# Minibinder changes against a Microbacteriaceae (deoxy)nucleoside triphosphate pyrophosphohydrolase

Target sequence: MVTSHMGAAVSEHIAVVAAVIIDSSDGMVLRTRRKRGLRSGGLWEFPGGKVEPGETAAGALKREIEEELGIHVVVGTALCSTNTVTSAGEIELTCMWAQLISARPTTSTDHDLLEWHSPREMPDIGWCQPDLEAVQLLRAGALPVP

Starting binder: MELESIELKNNILIAHFKKDRTEEEQKEIAKKIKEELKKLGIEIWAFDLDPKENRAIFPLSKLQ

Predicted complex (target, then binder):
Amino acid sequence: MVTSHMGAAVSEHIAVVAAVIIDSSDGMVLRTRRKRGLRSGGLWEFPGGKVEPGETAAGALKREIEEELGIHVVVGTALCSTNTVTSAGEIELTCMWAQLISARPTTSTDHDLLEWHSPREMPDIGWCQPDLEAVQLLRAGALPVP
Amino acid sequence: MELESIELKNNILIAHFKKDRTEEEQKEIAKKIKEELKKLGIEIWAFDLDPKENRAIFPLSKLQ
């Protein structure tokens, strides 16, 4: 039995963060492909995860990226937010700029392919739907702001 | 602004706070550090505040 409730048609709100990770040495941005067998397997995403109780968005992102990819990032400001209404509730995805401060990742717990692309030339097919807004902003020339 | 120390390695500035600073005080000090860097012509777009490690990390590298 679901005990949570909020809003008219939606009973739960889930905050999810994703990292638009920049390697500042060449300006390239990481995209990752979800392993088959996982939710949305075979689709590209910016890596991230749920914000847990007591976490800030930036703290959650730093943690998720370290857990999944074994790298260190410094989180900047939000690029965009997208709300998706599902049968289980509302999901808010916030894509945040992140600067790589360690070596690039070579493996991932959740992903089977890691690619680095210039933002303006980021491929725009094969993505998870919530990530598409961030992809289009990158292709249009969005940059981190101070 | 009172820091225990500052170090610069690989174009990353690390500010170590004195142990008696609260998280809110650390946030204020980090904001002032960002402002001082801006006065020197160094604009950063991200920094990491780590209260558990008593430090803030400011990558100084610019996008290529």

All structures and binding effects here were computed, and none was measured.

## The binder's 45–48 stretch

The first mutant was F47L, in a binder loop. The starting design had no reliable placement on the target, so F47 had no contacts to assign. The change was predicted to make the binder far stickier, and this became the parent sequence. L47 only grazed target V74, too little to explain the gain.

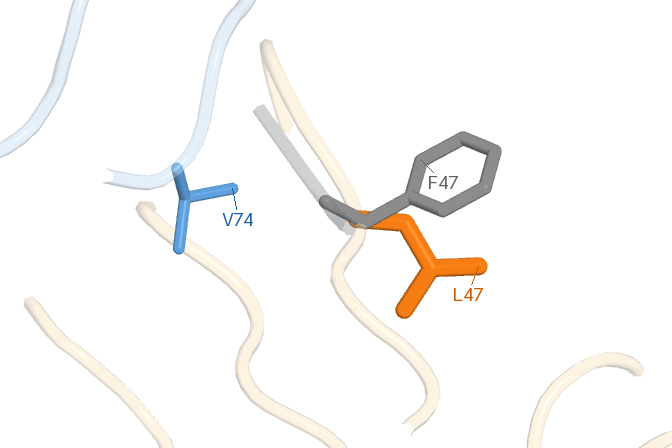
F47L beside target V74, with the old side chain gray, the new one orange and target residues blue. The close-ups each come from a single predicted structure, whose polar contacts are dashed; the text follows the consensus of the predictions, so the two can differ.

Next came W45F. This binder loop tryptophan lay against target I22, G76, W97, A98, Q99, P144 and V145. Predicted affinity fell far below the parent sequence's, and no dependable pose remained. Phenylalanine's smaller ring probably could not span this broad, largely nonpolar patch.

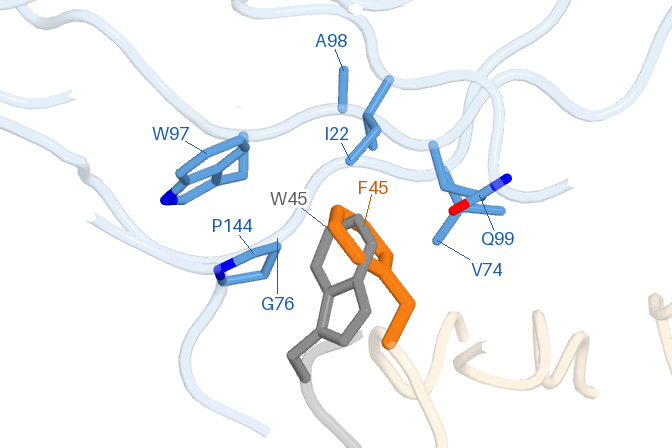
W45F with target I22, V74, G76, W97, A98, Q99 and P144.

A46S changed the neighboring alanine, which brushed target V74, V75 and G76. Modelled recognition was much poorer than with the parent sequence, and the placement became uncertain. A hydroxyl may have been costly to shield from water beside that nonpolar strand.

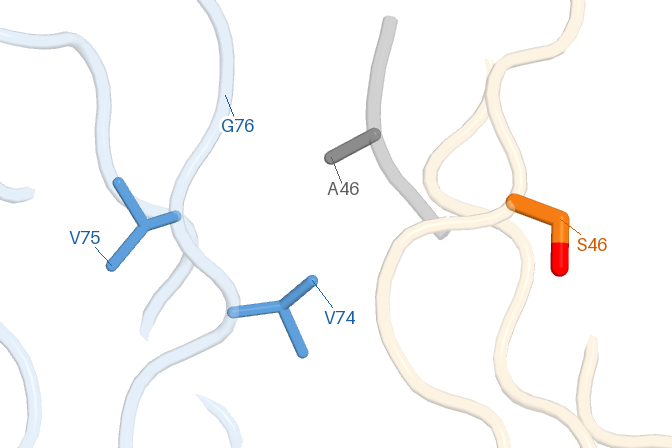
A46S laid onto the earlier pose, with target V74, V75 and G76.

D48E lengthened an acid on the binder's third strand that formed a salt bridge with target K62 and touched V74. It was predicted to strengthen the interaction and was carried forward. E48 kept both contacts, and also packed against and hydrogen-bonded to target H72. The extra methylene likely supplied the reach.

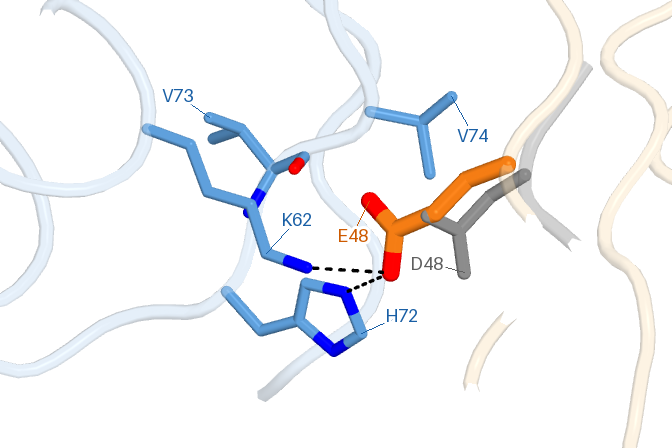
D48E with target K62, H72, V73 and V74.

## The supporting scaffold and the interface rim

A30S, in the binder's first helix, replaced a residue with no lasting target contact. The computed hold was far looser, with no trustworthy pose, so A30 stayed. The contacts offered no explanation.

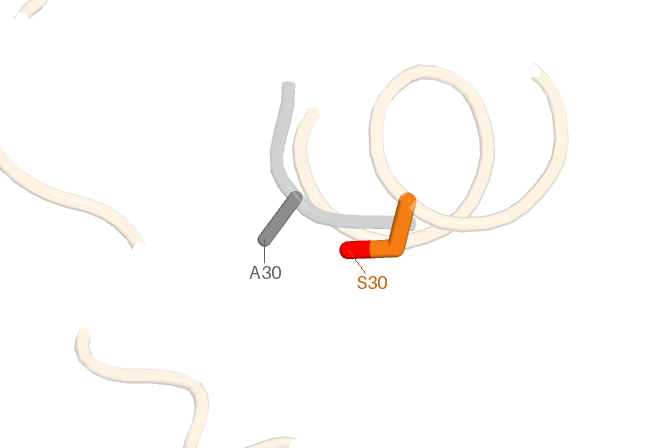
A30S, with no target residue near enough to draw.

Q26K and S61Q came together. Binder Q26, in the same helix, had no persistent target contact, while loop residue S61 skimmed target P144 and P146. Predicted binding was better than the parent sequence's, and both were kept. K26 still made no stable contact, but Q61 rested against P146. Its longer side chain may have helped, though neither change was tested alone.

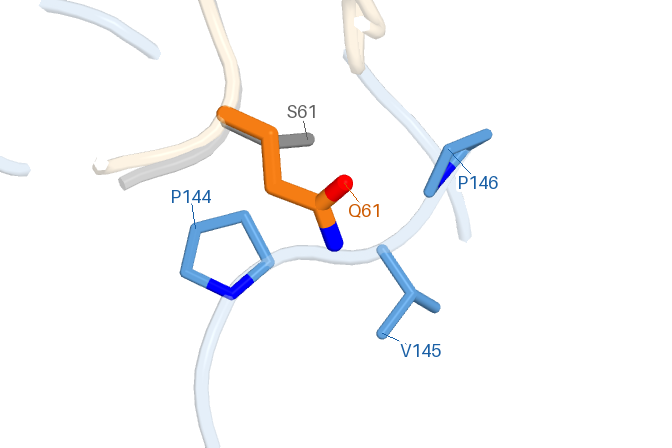
S61Q with target P144, V145 and P146.

The next mutant combined H16N in the second strand, A30S and L40K in the first helix, and the reversion L47F. Of the old residues, only L47 reached the target, lightly at V74. The set was predicted to make the binder stickier and became the parent sequence. F47 grazed V74 too, and the others made no lasting contact, so the gain could not be explained or assigned. Notably, S30 and F47 had each been disfavored earlier, suggesting that their effects depended on the surrounding sequence.

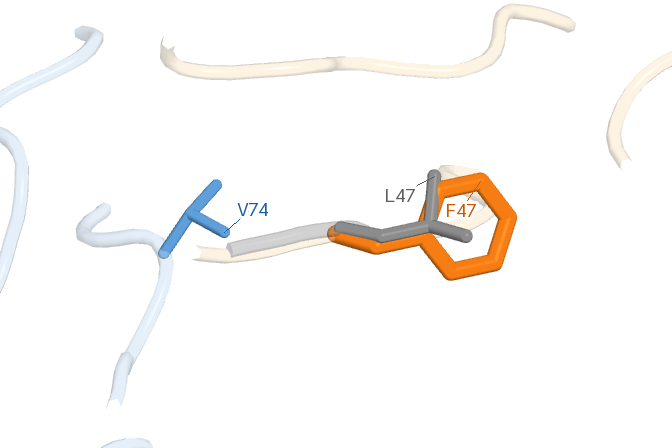
L47F beside target V74.

K52M changed a binder loop lysine that lightly touched E66 on a target helix. Predicted affinity dropped steeply relative to the parent sequence, and the pose became unreliable. Even without a salt bridge, the positive charge may have suited the nearby acid, while methionine put a greasy group there.

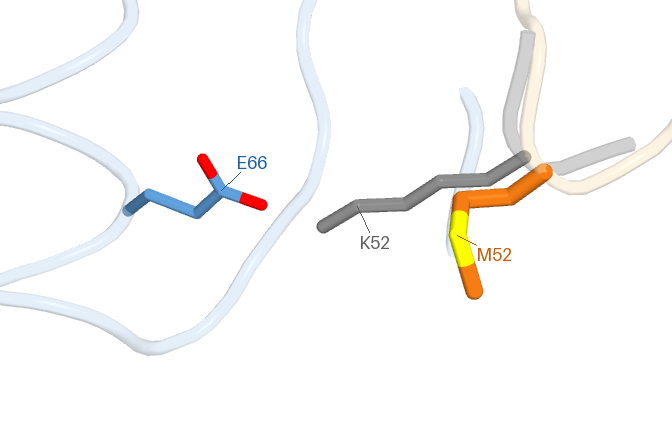
K52M laid onto the earlier pose, with target E66.

## The target's strands and C-terminal tail

N10L, I12T, W45V and F47L were tested as one mutant. Binder N10 lay against target S24 and S25, I12 against Q99 and I101, W45 across its patch around W97, and F47 just at V74. Modelled recognition was far poorer than with the parent sequence, leaving no credible pose. Losing the tryptophan was a plausible cause given W45F, but the other changes could have contributed.

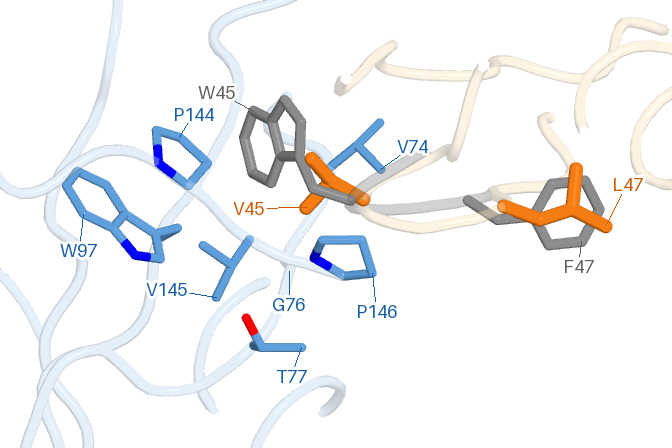
W45V and F47L laid onto the earlier pose, with target V74, G76, T77, W97, P144, V145 and P146.

I12S, on the binder's second strand, altered only the isoleucine that met target Q99 and I101. It was predicted to weaken the interaction greatly, and the binder had no clear placement. Small, polar serine probably could not replace the hydrocarbon contact with I101 and the stem of Q99.

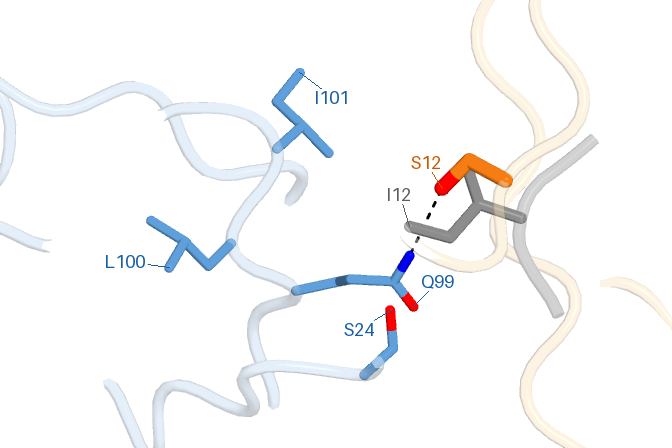
I12S with target S24, Q99, L100 and I101.

Q61M replaced the binder glutamine resting on target P146. The computed hold was about the same, and the parent sequence kept Q61. M61 also lay against P146, suggesting that a side chain of this length mattered more than the amide.

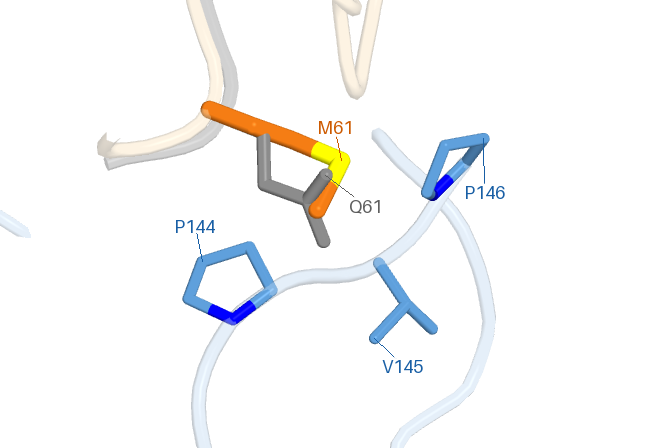
Q61M with target P144, V145 and P146.

P59L changed a proline on the binder's fourth strand that sat against target V74 and Q99. Predicted binding was much worse than the parent sequence's, with no convincing pose. Leucine is also nonpolar, so its extra bulk or the loss of proline's backbone constraint was the likelier problem.

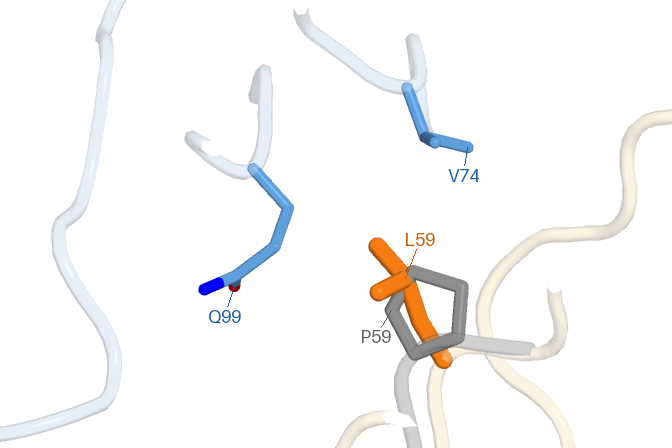
P59L with target V74 and Q99.

## Around the W45 loop and its flanking strands

W45F returned alongside A46Y. Binder W45 covered the target patch from I22 and W97 to V145, and A46 brushed V74 through G76. The pair was predicted to make the binder far less sticky, and its placement was uncertain. W45F had already done that alone in an earlier background, so any crowding by tyrosine remained a guess.

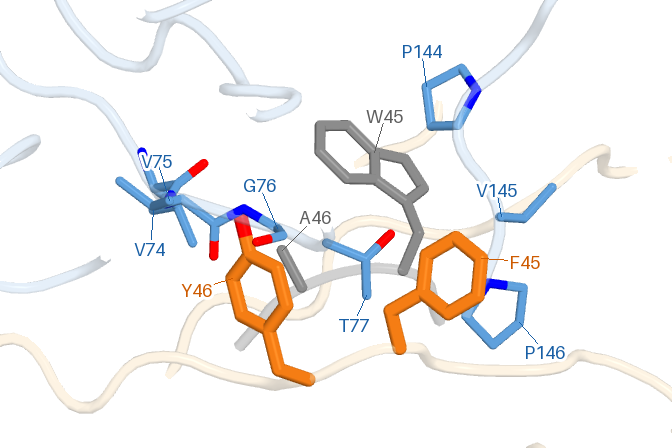
W45F and A46Y laid onto the earlier pose, with target V74 through T77 and P144 through P146.

E43V and W45R changed the same binder loop, where E43 leaned on target P146 and W45 lay on the patch beside it. Predicted affinity ended far below the parent sequence's, without a dependable pose. Arginine probably brought charge to a surface that preferred an aromatic ring, though valine's share was unknown.

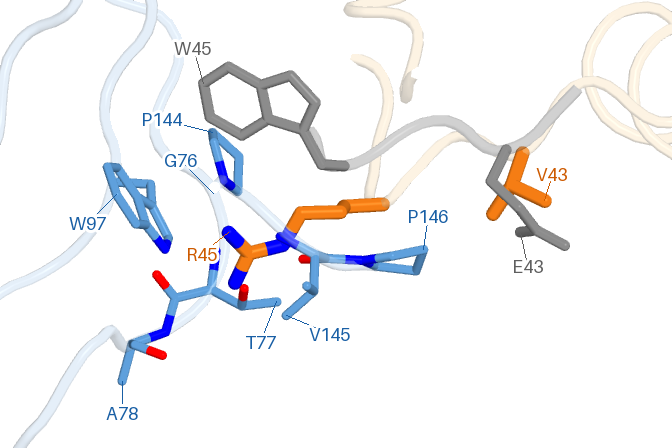
W45R and E43V laid onto the earlier pose, with target G76, T77, A78, W97 and P144 through P146.

I44T and I57T each swapped a binder isoleucine for threonine. Loop residue I44 only skimmed target P146, while I57, on the fourth strand, pressed against V74 and I101. Modelled recognition was much poorer than with the parent sequence, and no reliable pose emerged. Threonine is smaller and more polar, so either change could have cost hydrophobic packing, at the interface or within the binder.

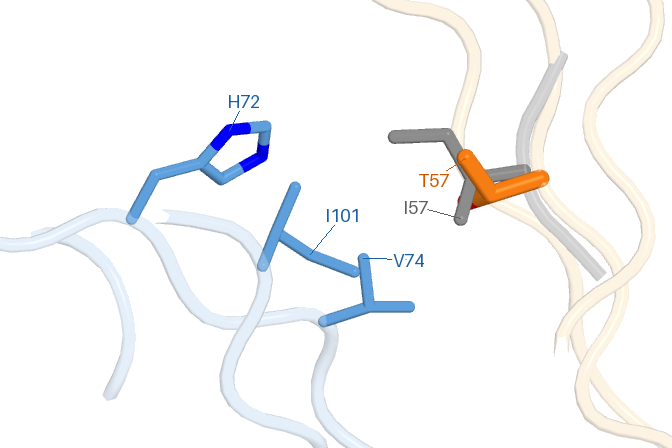
I57T laid onto the earlier pose, with target H72, V74 and I101.

Another mutant carried I12P, E43S, A46R and Q61E. Binder I12 had contacted target Q99 and I101, E43 and Q61 had flanked P146, and A46 had brushed V74 through G76. Together the changes were predicted to weaken the interaction severely, leaving the placement unresolved. Proline may have disrupted the strand and arginine may have been too large, but no single cause was isolated.

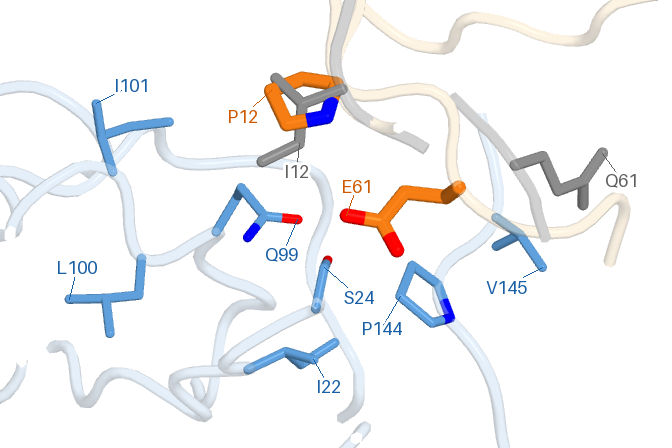
I12P and Q61E laid onto the earlier pose, with target I22, S24, Q99, L100, I101, P144 and V145.

## The overall interface

The best design carried H16N, Q26K, A30S, L40K, D48E and S61Q, with F47 restored. It was predicted to bind far better than the start, with a well-defined interface.

Final binder: MELESIELKNNILIANFKKDRTEEEKKEISKKIKEELKKKGIEIWAFELDPKENRAIFPLQKLQ

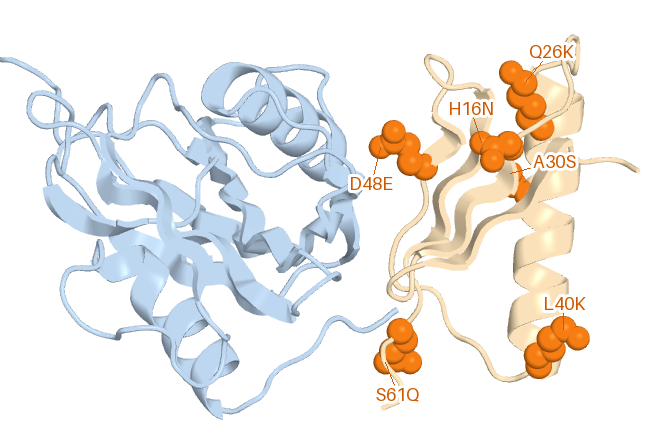
The final complex, with the target pale blue, the binder pale orange and side chains that differ from the start as orange spheres.

The predictions favored tryptophan at binder position 45, covering the target patch around I22, W97 and V145. Beside it, they favored compact nonpolar residues, I12, I57 and P59, over target V74, Q99 and I101, although I57 was never changed alone. At position 48, glutamate was preferred to aspartate, pairing with target K62 while reaching H72.

At the rim, glutamine or methionine at binder position 61 suited target P146, and lysine was preferred to methionine at 52, near target E66. Binder N10 and E43 also made contact, but their individual value was untested. The predictions argued against shrinking W45, putting small polar residues into the nonpolar contacts, replacing A46 or swapping P59 for leucine. Preferences at binder positions 30 and 47 varied with the background and should not be treated as rules.